# Minibinder design against Activator of Hsp90 ATPase homologue 1/2-like C-terminal domain-containing protein

Target sequence: MAGRSRAVVSGFCRSPTPTAIESSSPESEARGLVNPTTDTIRLSTEIARPRGDVWAAFADTEARQQWSAPASERLVYDRDDFRTGGSAQYRCGSPEALEFSAAIDYIHVEEEEFAVHTDTVWHGNELLATGMITWSFADVPAGTSVTIVNQVVSFVGGDMIDGSRNGHRIALEQLGAFLTGPGQVGSSTTDGDGRST

Starting binder: MKKKKGQTLEEQIEDAYDLLILQLEIAFEGFKNGLKFVAKLNKKRGMSKEELLEEIKIQEGIAKQPIEKAFEQFEENIKEIIENN

Predicted starting complex, target first:
């Protein structure tokens, strides 16, 4: 059921367990979303690299495409205009299908400091979630602290939010590994209260 | 992998091979993207020859993981195919 890897860096991509979906008129479906579930996800990690290196791996579209999806999944940017006021579109999921699609609006990009962007995710025509995501990069004695805050709205229940939290956790781990190598001992990701996840 | 209706053993093995090839292609594309990142980073801030080599070794290590996993998945799929035929 929920045993496969969930990973989309900026997103909430999850393979939903099929549920009985009642078809209704197109007009009803366009307006008939249920009262959504909301949450704030906060995760951070420390990476033993200078902030400029960590930012470069985040800012570079091809690098982000590489570290943002688990080895069992694929993420492809169809377009990525990474700048304040720009936008992006990506697809992700199983390598054979890339069954999720997403759209990003870049609200503000401050080089080496932070990026604020939306991320809205669909499965086919089904709207799953949207969020306002802040990535922050700060110097610490051992390197760089990277923090994700995602103010997320789920249209398909709390399991999607759990999937997004897990996806963000994996992405932070993989960003660290992308810069420092696989099997980095001591890397950990913490939530907003300082617990390892 | 799921057996498709009416598939022969040969067709099932071919499907497992096709999946292996896809996974390897994705892994090598990722390796190329990692090497391009190292080149871009070197252009941005400069690296010694020793640092550049170390950065390239990091990308090689990253790329080896999905390659090894792809072959592990293939072996698992073959075992399942044999068990079901």
């Amino acid at each position: 059921m929920a045993g496969r890897s969930r990973a989309v860096v900026s997103g909430f991509c999850r393979s939903p367990t099929p549920t009985a979906i009642e078809s209704s008129s197109p007009e009803s479906e366009a307006r008939g979303l249920v009262n959504p579930t909301t949450d704030t996800i906060r995760l951070s990690t420390e990476i033993a690299r200078p902030r400029g290196d960590v930012w470069a791996a985040f800012a570079d579209t091809e690098a982000r495409q590489q570290w943002s999806a688990p080895a069992s999944e694929r993420l492809v940017y169809d377009r990525d205009d990474f700048r304040t006021g720009g936008s992006a579109q990506y697809r992700c999921g199983s390598p054979e299908a890339l069954e999720f699609s997403a759209a990003i609006d870049y609200i503000h990009v401050e080089e080496e400091e932070f990026a604020v962007h939306t991320d809205t995710v669909w499965h086919g025509n089904e709207l799953l979630a949207t969020g306002m995501i802040t990535w922050s990069f700060a110097d610490v004695p051992a390197g760089t602290s990277v923090t994700i805050v995602n103010q997320v709205v789920s249209f398909v229940g709390g399991d999607m939010i759990d999937g997004s939290r897990n996806g963000h956790r994996i992405a932070l781990e993989q960003l660290g590994a992308f810069l420092t190598g696989p099997g980095q001992v001591g890397s950990s990701t913490t939530d907003g209260d300082g617990r390892s996840t | 992998m799921k057996k498709k209706k009416g598939q022969t053993l040969e067709e099932q093995i071919e499907d497992a091979y096709d999946l292996l090839i896809l996974q390897l292609e994705i892994a090598f594309e990722g390796f190329k993207n990692g090497l391009k990142f190292v080149a871009k980073l070197n252009k941005k801030r400069g690296m010694s020859k020793e640092e550049l080599l170390e950065e390239i070794k990091i990308q090689e290590g990253i790329a080896k993981q999905p390659i090894e996993k792809a072959f592990e998945q293939f072996e698992e799929n073959i075992k399942e195919i044999i068990e079901n035929n």

All structures and binding effects here were computed, and none was measured in an experiment.

## The target surface around Arg49 and Phe178

The first mutant combined K44E and I58A, and its predicted affinity was far lower than that of the starting design. Lys44, on the binder's first helix, had formed a salt bridge with target Glu112, while Ile58, on the second, had rested against target Thr180. The mutant could not be placed reliably on the target. Charge repulsion and lost packing were both plausible causes, but their effects could not be separated.

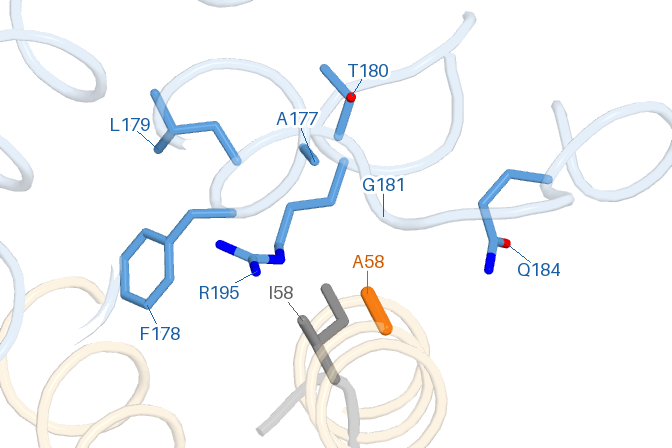
I58A near target Leu179, Thr180 and Gly181, with the old side chain in gray, the new one in orange and target residues in blue. Each close-up shows one of several predicted models, with close polar atoms joined by dashes; the text follows the consensus of the predictions, so the two can differ.

E55R and Q73M, both on helix 2, were together predicted to improve binding, and this mutant became the current lead. Binder Glu55 had paired with target Arg49. The new arginine bridged to target Asp53 and lay against Arg49 despite their like charges, while binder Glu54 took over the pairing with Arg49. Binder position 73 made no lasting contact before or after. The rearranged salt bridges may have helped, although neither substitution was tested alone.

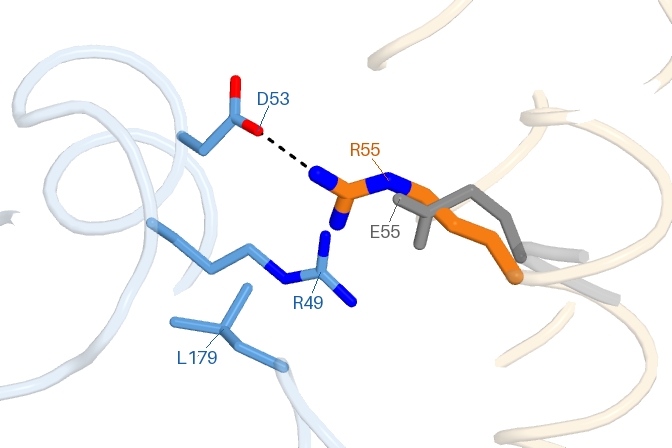
E55R with target Arg49, Asp53 and Leu179.

With F37K, predicted affinity was far lower, and the substitution was dropped. Phe37 on helix 1 had occupied a hydrophobic patch formed by target Ala56, Ala57, Ala63, Phe178 and Leu179. Lysine yielded no dependable model of the complex, probably because a flexible, charged side chain is costly to bury among nonpolar groups.

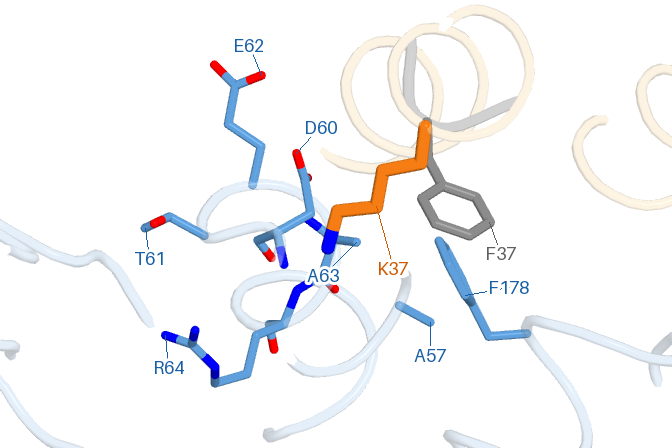
F37K laid onto the earlier design's pose, near target Ala57, Ala63 and Phe178.

I62V gave higher predicted affinity and was carried forward. Ile62 on helix 2 had packed against target Phe178 and Pro182, whereas valine, one carbon smaller, only grazed those residues and the neighbouring Ala177 and Gly181. These lighter contacts did not explain the gain.

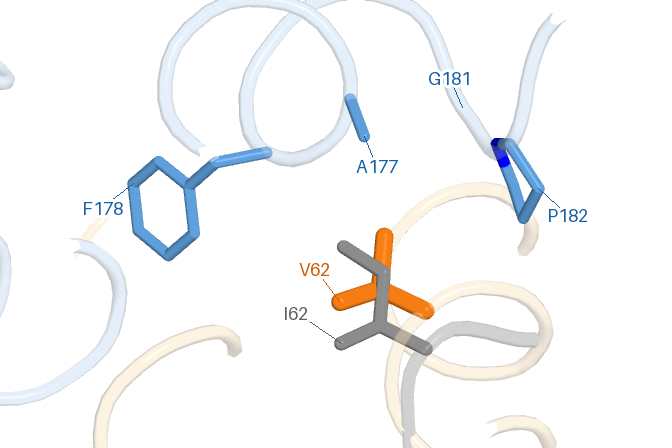
I62V with target Ala177, Phe178, Gly181 and Pro182.

F37I was predicted to impair binding severely and was not kept. Isoleucine touched target Asp60, Ala63 and Phe178 but lost the ring's contacts with Ala56, Ala57 and Leu179. Binder Lys40 also lost its salt bridge to target Glu62. Hydrophobicity alone seemed insufficient, perhaps because a short, branched chain could not span the patch.

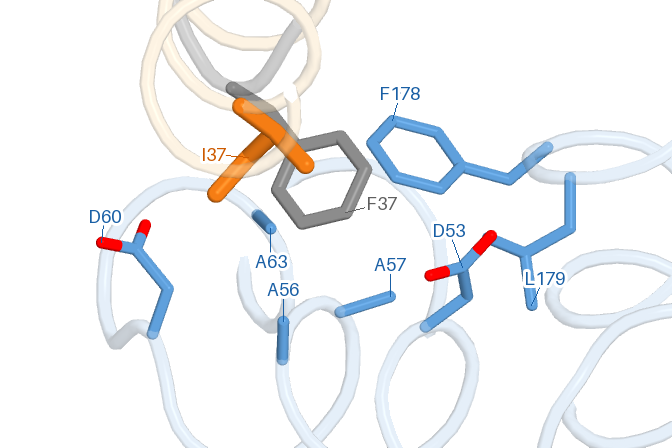
F37I with target Ala56, Ala57, Asp60, Ala63 and Phe178.

Combining E14K with R55M left predicted affinity about the same, so the current lead stayed. Position 14 on helix 1 had no persistent target contact with either side chain. Binder Met55 only brushed target Arg49 and Leu179, giving up both the salt bridge to Asp53 and the like-charge encounter with Arg49. Those changes may have offset each other.

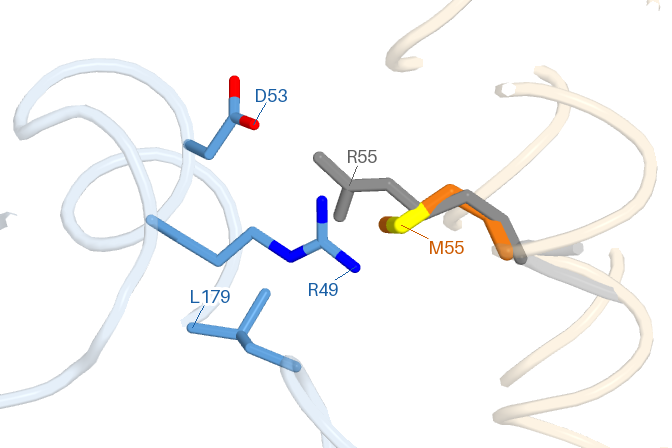
R55M with target Arg49, Asp53 and Leu179.

V62Y made little difference to predicted binding, and valine was retained. Where valine had made only glancing contacts, tyrosine packed against target Trp67, Ala177 and Phe178 and hydrogen-bonded to the backbone of target Gln66. Binder Lys69 also met target Ser72. The site apparently had room for a large ring, but the added contacts brought no net benefit.

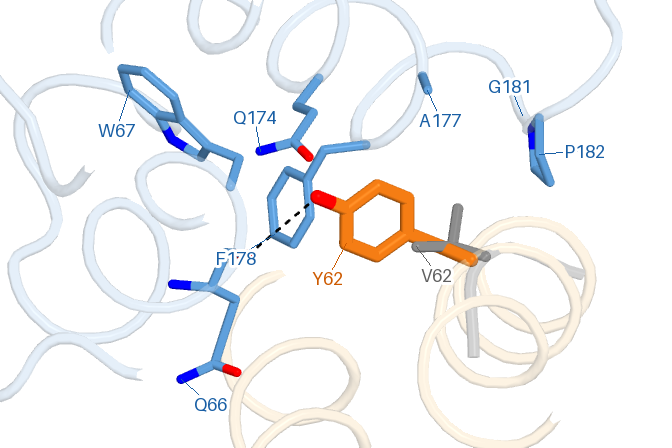
V62Y with target Gln66, Trp67, Ala177 and Phe178.

## The binding face of helix 1

Predicted affinity for F37L was far lower than for the current lead, which kept its phenylalanine. Leucine still reached target Ala56, Ala57 and Phe178, but not Ala63 or Leu179. The binder shifted, and its Lys40, Ile58 and Gln59 lost contacts with target Glu62, Gly181 and Phe178, respectively. This suggested that the flat ring helped seat both helices.

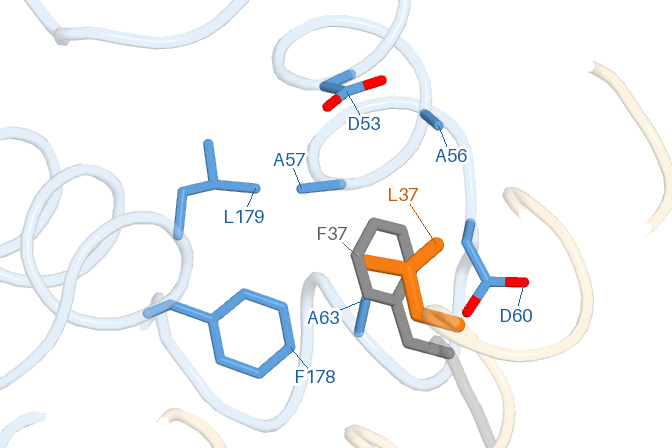
F37L with target Ala56, Ala57, Ala63, Phe178 and Leu179.

The pair E29L and L41Y was predicted to impair binding greatly and was discarded. Binder Leu29 still touched target Arg74 but could not form glutamate's salt bridge. Binder Tyr41 preserved leucine's packing against target Asp53, adding a hydrogen bond to it and a contact with Ala56, while binder Phe37 lost touch with target Leu179. The missing charge pair, crowding near Phe37, or both could have been responsible.

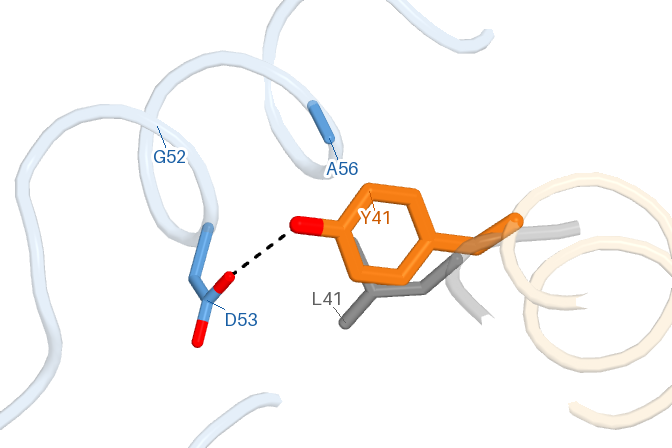
L41Y with target Gly52, Asp53 and Ala56.

A mutant carrying F37G and R45Y had far lower predicted affinity and was set aside. Glycine removed the ring that had covered the hydrophobic patch, and tyrosine removed the charge that had paired binder Arg45 with target Asp53. No trustworthy bound arrangement emerged. Given the earlier mutants, losing the ring may have been enough, though R45Y could have contributed.

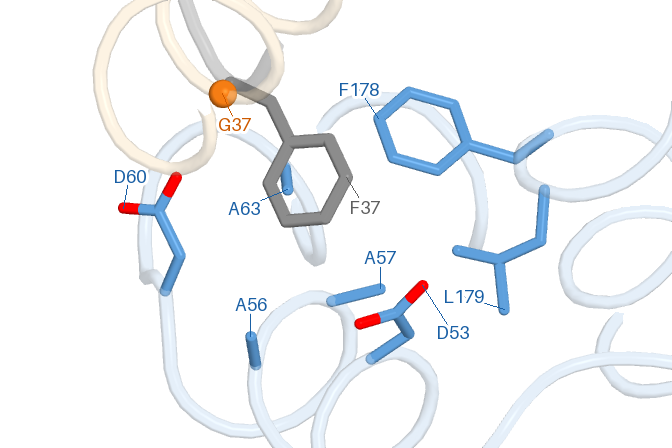
F37G laid onto the earlier design's pose, near target Ala56, Ala57, Ala63 and Phe178.

## The target's Ala71 loop and neighbouring helices

With P66R and K69Q on helix 2, predicted affinity was higher, and both substitutions entered the current lead. Binder Pro66 had scarcely reached target Ala71. Arginine packed against it and hydrogen-bonded to the backbone of target Gln66, Ala69 and Pro70. Binder Gln69 also met Ala71, where lysine had made no stable contact. Elsewhere, binder Arg55 traded its salt bridge with target Asp53 for a hydrogen bond to the backbone of Leu179. Arginine's hydrogen-bond donors suit a loop's exposed carbonyls, and replacing proline may have steadied the helix, but the gain belonged to the pair.

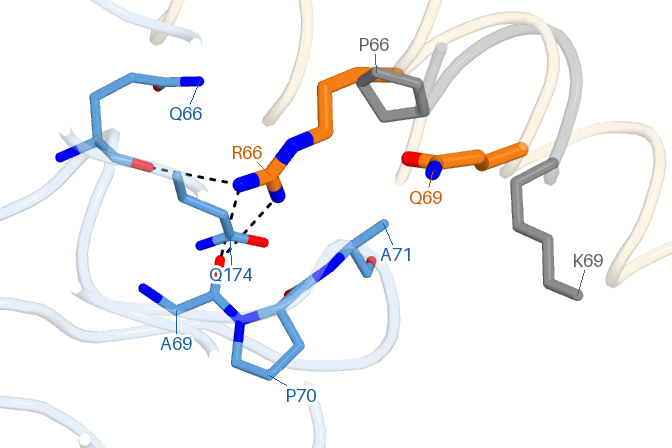
P66R and K69Q with target Gln66, Ala69, Pro70 and Ala71.

N33L, on helix 1, left predicted binding essentially unchanged and was not adopted. Asparagine and leucine both lay against target Glu62, suggesting that extra hydrophobicity offered little beside this charged residue.

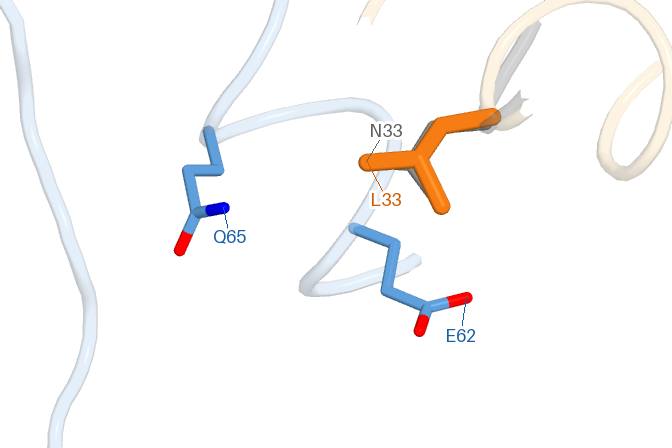
N33L with target Glu62 and Gln65.

For F37Y, predicted affinity roughly matched that of the current lead, which stayed in place. Tyrosine kept the contacts with target Ala56, Ala57, Phe178 and Leu179, lost the one with Ala63, and hydrogen-bonded to the backbone of Asp53. Its aromatic ring seemed to preserve the important packing, with no clear advantage from the hydroxyl.

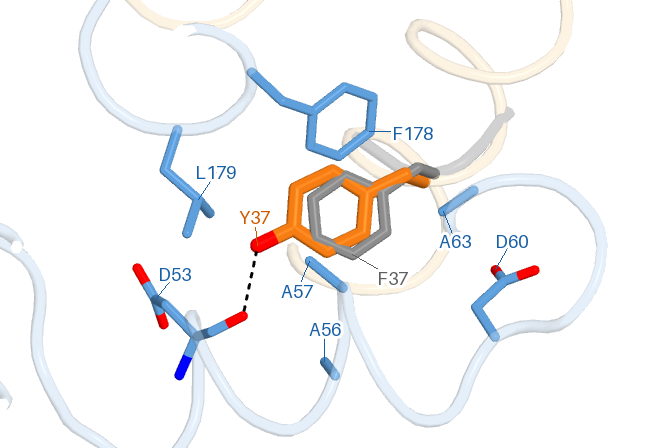
F37Y with target Asp53, Ala56, Ala57, Phe178 and Leu179.

Together, K44R and R66I were predicted to impair binding, and neither was kept. Binder Arg44 maintained the salt bridge to target Glu112 and added a hydrogen bond to the backbone of Gly52. Binder Ile66 still touched target Ala71, but its side chain could not make arginine's hydrogen bonds to the target backbone. That loss seemed the likelier cause, although it was not isolated.

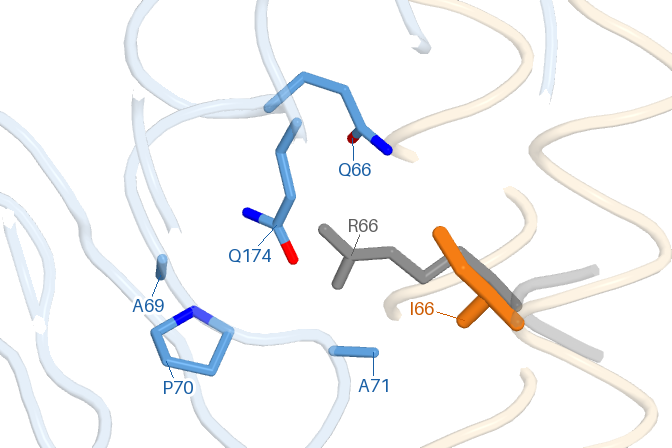
R66I with target Gln66, Ala69, Pro70 and Ala71.

F37R made predicted affinity far lower and was rejected. Arginine contacted target Ala63 and Phe178 and hydrogen-bonded to Gln66, but no longer packed against Ala56, Ala57 or Leu179. The binder moved, and its Ile26, Lys36 and Lys40 lost contacts with target Pro95, Glu62 and Asp60, respectively. As with lysine, a charged group appeared poorly suited to the nonpolar patch.

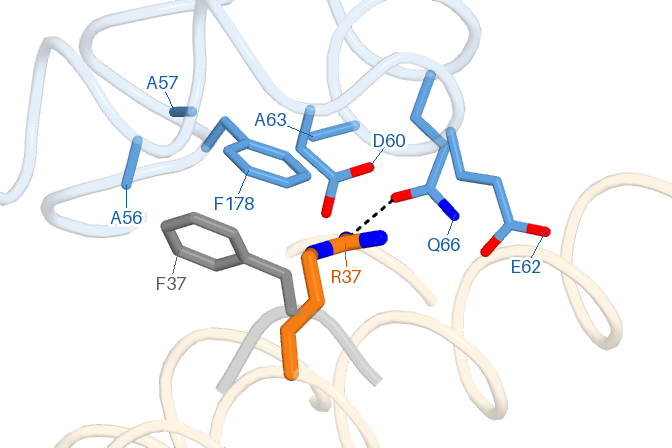
F37R with target Ala56, Ala57, Ala63, Gln66 and Phe178.

## The whole interface

The best design overall carried E55R, I62V, P66R, K69Q and Q73M. Its predicted affinity was far higher than that of the starting binder, and its interface was modelled with confidence.

Final binder: MKKKKGQTLEEQIEDAYDLLILQLEIAFEGFKNGLKFVAKLNKKRGMSKEELLERIKIQEGVAKQRIEQAFEMFEENIKEIIENN

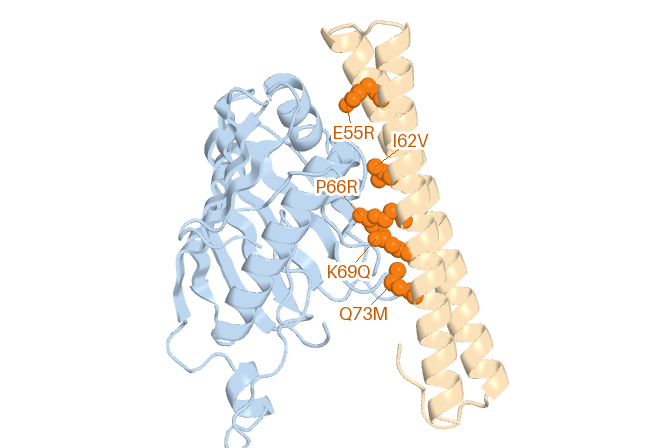
The final complex, with the target in pale blue, the binder in pale orange and side chains that differ from the start as orange spheres.

The predictions most clearly favored an aromatic ring at binder position 37, either phenylalanine or tyrosine, over the target patch around Ala56, Ala57, Phe178 and Leu179. Around it, the favored design matched the target's charges: binder Glu29 with Arg74, Lys36 with Glu62, Lys40 with Asp60 and Glu62, Lys44 with Glu112, and Arg45 with Asp53. None of these pairs was tested alone. The binder's nonpolar Leu19, Leu22 and Ile26 covered target Pro95.

On helix 2, the predictions favored binder Arg66 with Gln69, providing hydrogen bonds to the target backbone and packing at Ala71. They also favored binder Arg55 with Met73, although a mutant with methionine at 55 did about as well. At binder position 62, valine was preferred to isoleucine and tyrosine was tolerated, while position 33 accepted asparagine or leucine.

Above all, the predictions argued against aliphatic or charged replacements for binder Phe37. Less directly, the paired substitutions argued against giving up the salt bridges at binder positions 29 and 44 or the hydrogen-bond donors at 66.